Mutating a minibinder against TsaE

The binder covers a surface of TsaE built from strands, the loops around them and short helical stretches, where arginines and glutamates lie alongside a patch of nonpolar side chains. The target is the tRNA threonylcarbamoyladenosine biosynthesis protein TsaE from the Patescibacteria group, and the binder is a helical miniprotein of 77 residues.

Target sequence: MKRKIHSLSKSGSSARRVERASVGMTRVRNVHDWPSVARDIATKLRPGSVLALQGPLGAGKTTFVQALASVLGATRVPKSPTFSMLRTYRVHRGPIRRLLHVDAYRIEHERDLAPLDLDVELSEPGTALVLEWPENVKKWLARRPHATLVIRIQKDGRTARLSR

Starting binder: NKLKKKVGEMARKLIREITANPADKFDEPFDEVQEKYTEVKFEVPYAKSEKEKEEKLEEAAKKLKKLQERLEELKKQ

Folding the sequences together gives this model.
């Protein structure tokens, strides 16, 4: 399914529009390509944004999240002392101040999300959510606006495509 | 139940205050508040007894109050 990113800026030159359209499908040849993808995604995040990360195990979803947090100005990796499902990054650039990273890999039922109280968390100022394994929480995700970064493994790397 | 809600509100208030301030000196306090908030949400509901739930909530409240005091001091700097 081809999907244009409607959040691309309309201002600027024709060259800028071409650049944003081509970044909608990006080849990731190695881990050093993730910051570029993360930078593009960061320009599209707003308070309340939900970004699903769809892709197989080992596709680089967590590496992308770390790159995104870094692009957003995070200087610390959050501790994971109690639960590994949720990490919260304090970030400093742009309108986002808090990036929630939920890994739904081990979710067996969508009600397992209830303790996170994500709707309340997302209502807090400057909060955005990145969710790995959206297929485990399809109904929760379908009930709200979101974008999906689709990561596919290719012969010589990965492709990342933002769809809505 | 009432104590859990109060502790959760304490944590959310602190997170909101810290989030409004971009200075690096608030990074460590943020991690500490976020950690206690996560414990209240994830560990307390699954504690084995009501006594254990109350102990964890009292610990979290004490830590959050100390963090609140530290935050107020940092704001004066």
């Amino acid at each position: 399914m081809k999907r244009k990113i409607h959040s691309l800026s309309k201002s600027g030159s024709s060259a800028r529009r071409v650049e944003r359209a081509s970044v909608g499908m990006t080849r990731v040849r190695n881990v050093h390509d993730w910051p570029s993808v993360a930078r593009d995604i960061a320009t599209k995040l707003r308070p309340g944004s939900v970004l699903a990360l769809q892709g197989p195990l080992g596709a680089g979803k967590t590496t992308f999240v770390q790159a995104l947090a870094s692009v957003l100005g995070a200087t610390r990796v959050p501790k994971s002392p109690t639960f590994s499902m949720l990490r919260t990054y304090r970030v400093h650039r742009g309108p986002i101040r808090r990036l929630l990273h939920v890994d739904a890999y081990r979710i067996e039922h969508e009600r397992d999300l209830a303790p996170l109280d994500l709707d309340v968390e997302l209502s807090e100022p400057g909060t955005a959510l990145v969710l790995e394994w959206p297929e485990n929480v399809k109904k929760w995700l379908a009930r709200r606006p979101h974008a999906t970064l689709v990561i596919r493994i290719q012969k010589d790397g990965r492709t990342a495509r933002l769809s809505r | 139940n009432k104590l859990k809600k109060k502790v959760g509100e304490m944590a959310r208030k602190l997170i909101r205050e810290i989030t409004a301030n971009p200075a690096d000196k608030f990074d460590e306090p943020f991690d500490e508040v976020q950690e206690k908030y996560t414990e209240v949400k994830f560990e307390v509901p699954y504690a084995k007894s009501e006594k254990e739930k109350e102990e964890k909530l009292e610990e979290a409240a004490k830590k959050l109050k100390k963090l609140q005091e530290r935050l107020e001091e940092l704001k004066k700097q």

All structures and effects described here come from computation, and none from experiment. Each variant carries one mutation in the binder and is compared with the reference, meaning the best design so far.

1. I18V shortens Ile18, a residue in the binder's first helix that makes a backbone hydrogen bond with target Arg90. The mutation is predicted to be harmless, but with no gain the reference stays. Valine keeps the bond, probably because a similar nonpolar side chain leaves the main chain in place. Binder Arg12 gains a salt bridge to target Glu124, while binder Lys41 trades target Leu116 for Asp117.

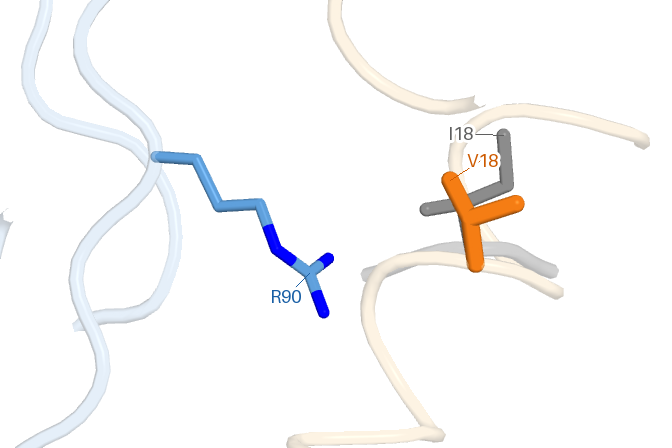
I18V is shown near target Arg90, with the old side chain gray, the new one orange and target residues blue, as in all the close-ups. Here and below, any dashes link polar atoms that lie close in one sampled model; the text goes by what most predictions agree on, which may be fewer bonds.

2. E39D trims Glu39, which lies in the second helix and has no steady contact with the target. This variant ranks lower and is dropped. The model cannot place it on the target with confidence, so its contacts offer no explanation and the cause remains uncertain.

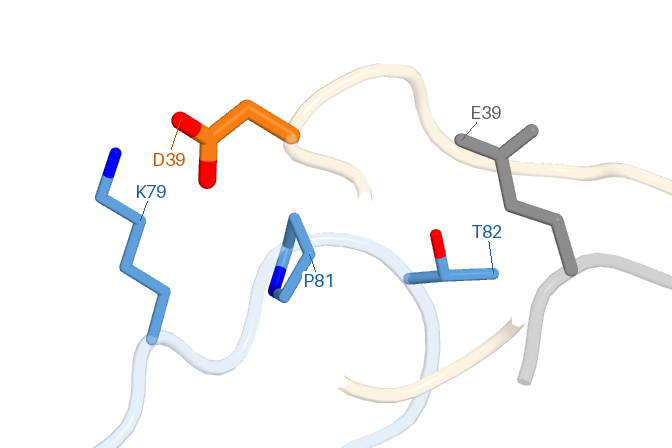
The E39D variant is laid onto the earlier design's pose, with target Lys79, Pro81 and Thr82.

3. Y37M replaces a second-helix tyrosine that rests against target Glu121 and hydrogen bonds to it. The ranking hardly moves, and the reference is unchanged. Methionine only grazes target Arg98 and Glu121. The tyrosine's bond appears dispensable, although new packing elsewhere, such as binder Phe30 against target Tyr89, may offset its loss.

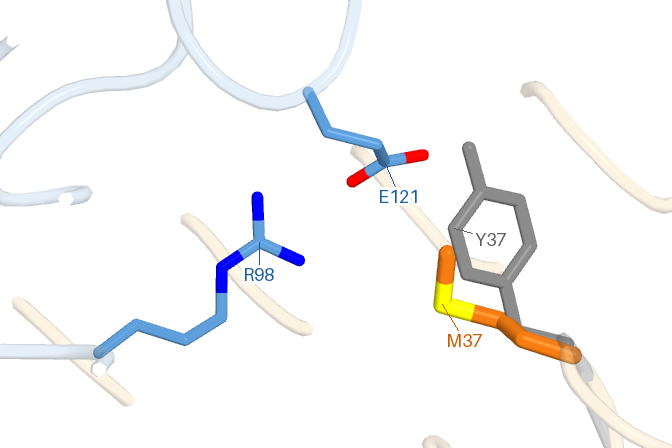
Y37M is shown with target Arg98 and Glu121.

4. T19L alters Thr19 in the first helix, where it lies against target Arg97. The mutation is predicted to be helpful, and this variant becomes the reference. Leucine touches both Arg97 and Arg98 of the target, while binder Ile15 gives up its contact with Arg98. Arginine has a hydrocarbon stem beneath its charged tip, and a longer nonpolar side chain probably covers these stems better than threonine does.

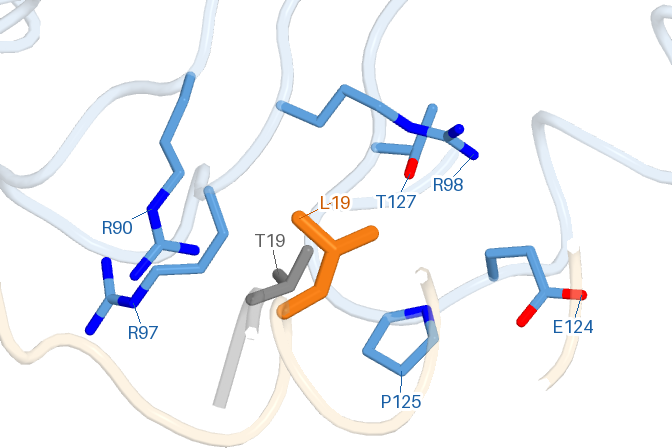
T19L is shown among target Arg90, Arg97, Arg98, Glu124, Pro125 and Thr127.

5. A23S adds a hydroxyl to Ala23, in the loop between the first two helices, whose backbone hydrogen bonds to target Arg90. The variant ranks higher, so Ser23 is carried forward with Leu19. Serine keeps the same backbone bond, and binder Asp27 gains packing against target His92 while losing a hydrogen bond to Thr75. Serine may subtly adjust the loop, but the contacts do not clearly explain the gain.

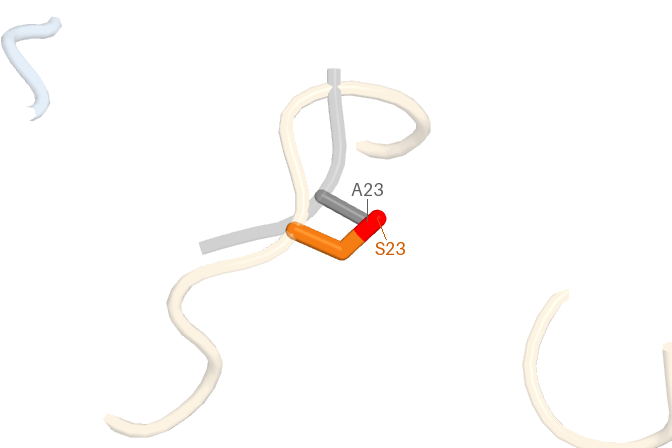
A23S is shown with no target residue close enough to be drawn.

6. Q68E puts a negative charge on the third helix, where Gln68 makes no lasting contact with the target. The prediction is neutral, and the mutation is not kept. Glutamate also stays clear of the target, which likely accounts for the indifference, although binder Asp27 and Asp31 lose some packing.

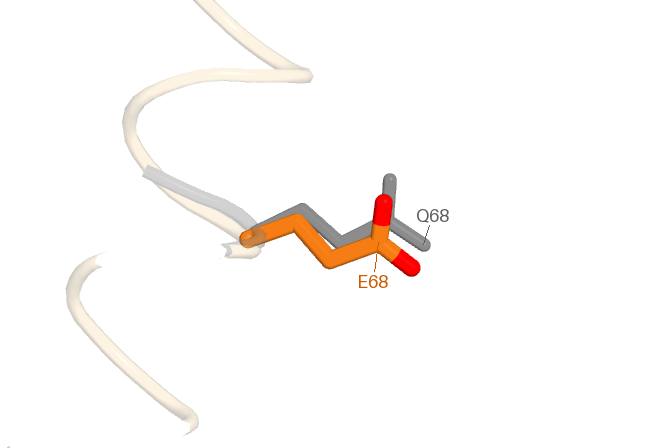
Q68E is shown, again with no target residue near enough to draw.

7. P45Y exchanges Pro45 of the second helix, which has no steady target contact, for a large aromatic residue. It ranks higher and joins Leu19 and Ser23 in the new reference. Tyrosine lies against target Ala114 and Pro115, probably extending the nonpolar contact made by binder Phe42. Removing proline may also suit the helix. Elsewhere, binder Leu19 now reaches target Arg90 and binder Asp27 regains its bond to target Thr75, while binder Ser23 and Tyr37 lose their hydrogen bonds to the target.

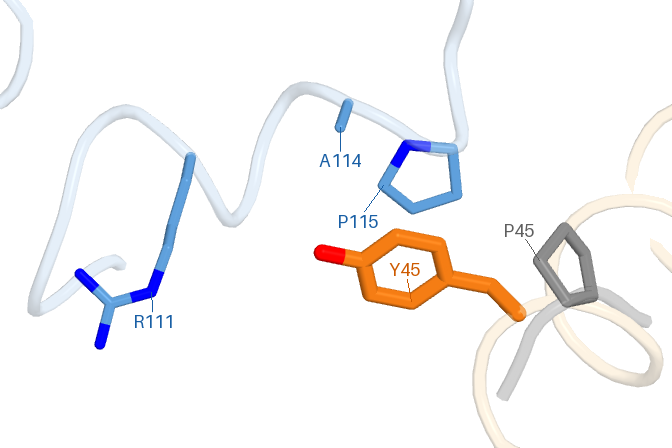
P45Y is shown with target Arg111, Ala114 and Pro115, the old binder laid onto the new pose.

8. E28D shortens Glu28, a second-helix residue that leans on target Arg76. The mutation is predicted to be harmful and is discarded. Aspartate forms a salt bridge with Arg76 in place of the packing, and binder Asp27 stops packing against target Arg90, although binder Ile18 starts to. Glutamate's extra length may fit this spot better; a new salt bridge does not guarantee a better design.

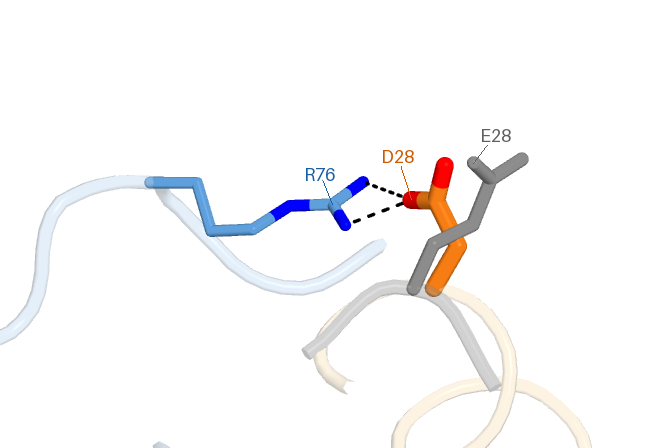
E28D is shown beside target Arg76.

9. L19E introduces an acid at Leu19, which now rests on target Arg90, Arg97 and Arg98. The variant ranks far lower, so leucine stays. The binder shifts on the target, with glutamate touching target Tyr89 and Arg90 and hydrogen bonding to the Arg90 backbone. Binder Arg16 loses its salt bridge to target Glu124, and binder Ile18 its backbone bond. Together with T19L, this suggests that the position needs nonpolar bulk, despite the positive charges around it.

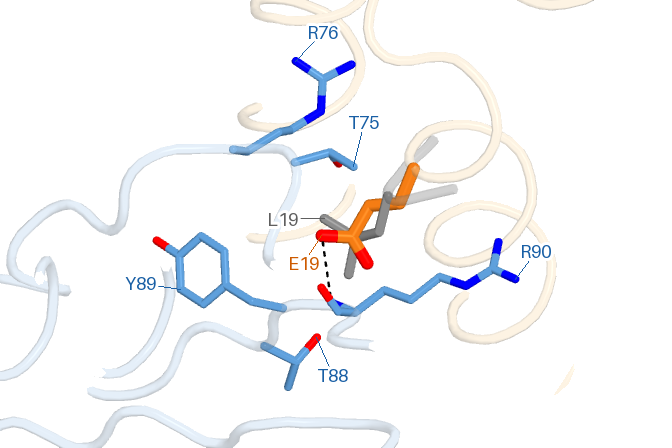
L19E is shown with target Thr75, Arg76, Thr88, Tyr89 and Arg90, the old binder laid onto the new pose.

10. D24E lengthens Asp24, which sits at the start of the second helix and just brushes target His92. The change is predicted to be harmless, and the reference stands. Glutamate reaches far enough to pack against His92, but this contact at the edge of the interface seems to add little.

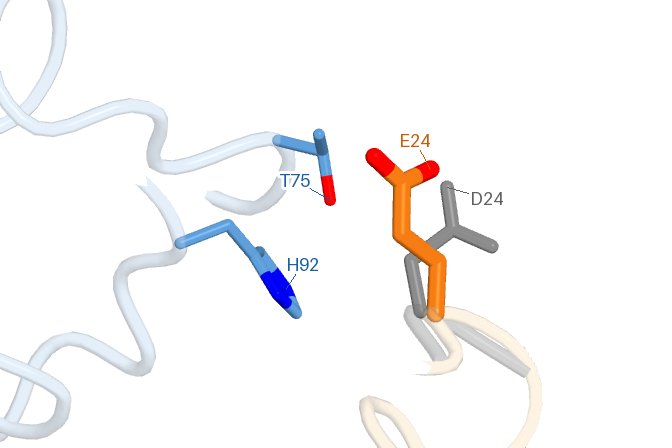
D24E is shown with target Thr75 and His92.

11. E43Q removes the charge from Glu43, a second-helix residue touching target Phe83. The variant ranks level with the reference and is not adopted. Glutamine has no persistent target contact, which suggests that the acid's contact with the aromatic ring contributes little.

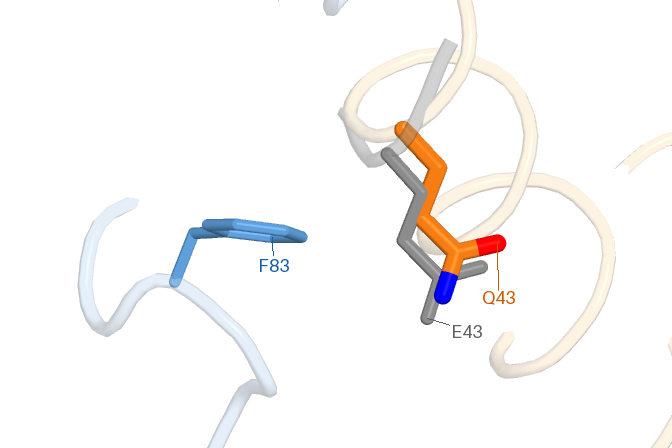
E43Q is shown near target Phe83.

12. I18D places an acid at Ile18, whose backbone still bonds to target Arg90. It is predicted to be very harmful, and isoleucine is retained. Aspartate packs against Arg90 and forms a salt bridge with it, but binder Leu19 loses contact with that arginine, and binder Asn21 and Pro22 lose their backbone bonds to target Arg90 and His92, respectively. Since valine is tolerated here, a nonpolar side chain probably helps hold the adjoining loop in position.

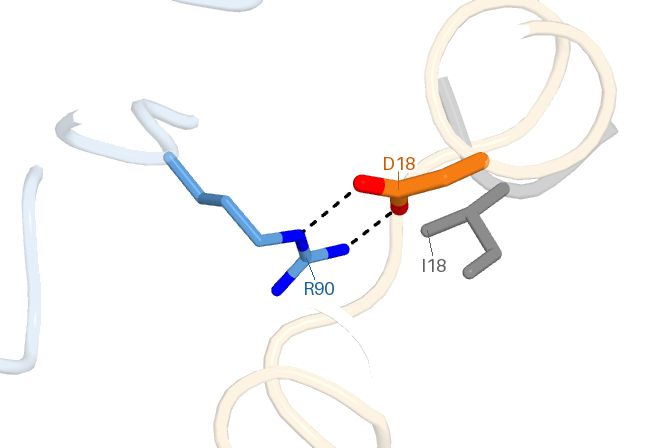
I18D is shown beside target Arg90.

13. F42V shrinks Phe42, which reaches from the second helix to target Phe83, Pro115 and Leu116. The ranking is about the same, and the reference keeps phenylalanine. Valine touches only Phe83, while binder Glu39 gains contact with target Thr82. Binder Tyr45 may cover enough of the patch to cushion the loss, though no variant tests this.

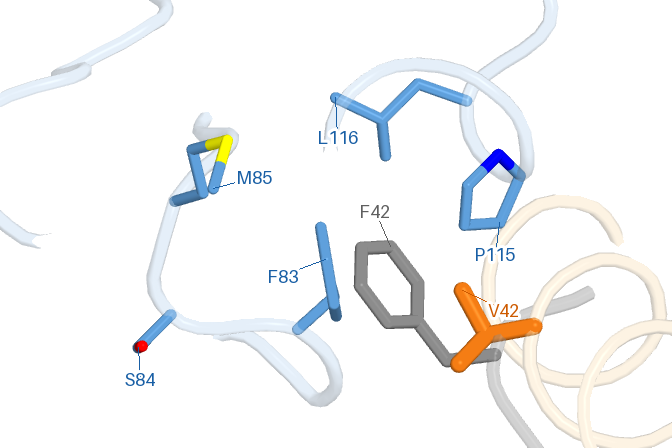
F42V is shown with target Phe83, Ser84, Met85, Pro115 and Leu116.

14. T38Y enlarges Thr38, a second-helix residue packed against target Leu86. This one ranks lower and is set aside. Tyrosine touches target Leu86, Leu116 and Glu121 and hydrogen bonds to Glu121, while binder Lys41 gains a bond to the backbone of target Pro115. The added contacts do not explain the decline, but the ring may be too bulky for the space.

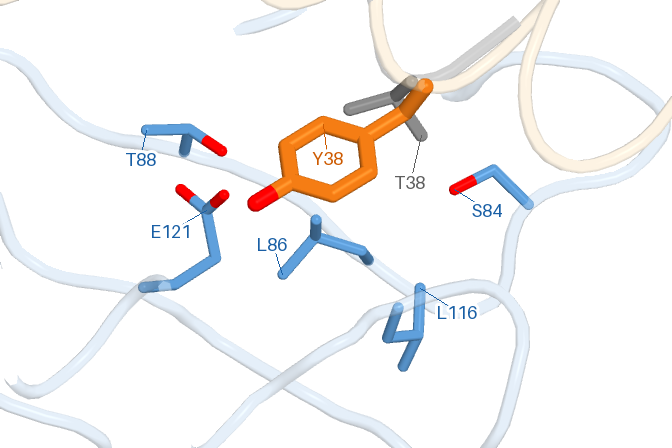
T38Y is shown among target Ser84, Leu86, Thr88, Leu116 and Glu121.

15. E35D shortens Glu35, which only skims target Lys79 and Pro81 from the second helix. The predicted effect is negligible, leaving the reference in place. Aspartate retains faint contact with Lys79, and neither acid seems engaged enough to matter.

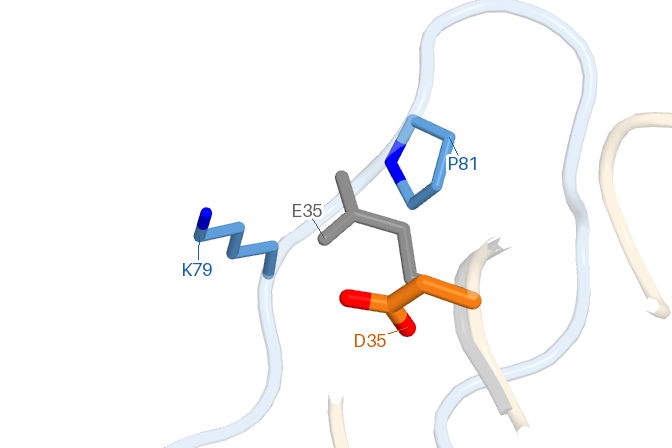
E35D is shown with target Lys79 and Pro81.

The best design carries T19L, A23S and P45Y. It ranks far higher than the starting binder, and its interface is modelled with confidence.

Final binder: NKLKKKVGEMARKLIREILANPSDKFDEPFDEVQEKYTEVKFEVYYAKSEKEKEEKLEEAAKKLKKLQERLEELKKQ

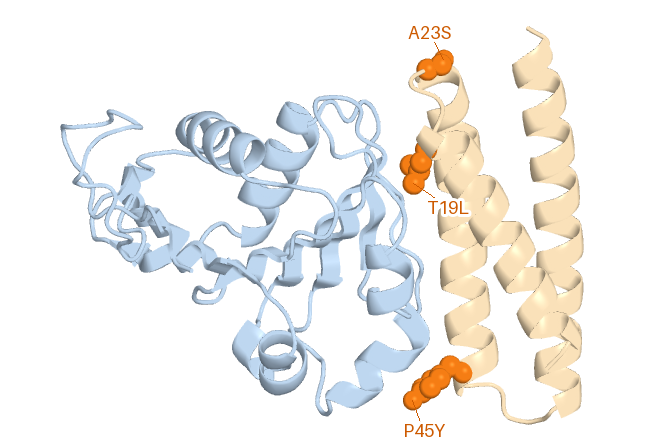
The whole final complex is shown with the target pale blue, the binder pale orange and the side chains that differ from the start as orange spheres.

On the target's arginine-rich side, the predictions favor a nonpolar residue at binder position 18, leucine at 19 against target Arg90, Arg97 and Arg98, and serine at 23, in a loop whose backbone bonds to target Arg90 and His92. Glutamate is preferred to aspartate at binder positions 28 and, less certainly, 39. At the nonpolar patch, they favor tyrosine at 45 against target Ala114 and Pro115, a nonpolar residue at 42 and the small threonine at 38.

The modelled interface also rests on binder residues that are never mutated here. Phe30 packs against target Thr88, Arg90 and Arg98, while Arg16, Asp27, Asp31 and Lys41 form salt bridges with target Glu124, Arg90, Arg76 and Glu121, respectively. The predictions argue against a bulky ring at binder position 38 and, above all, against acids at 18 and 19, however inviting the nearby arginines look.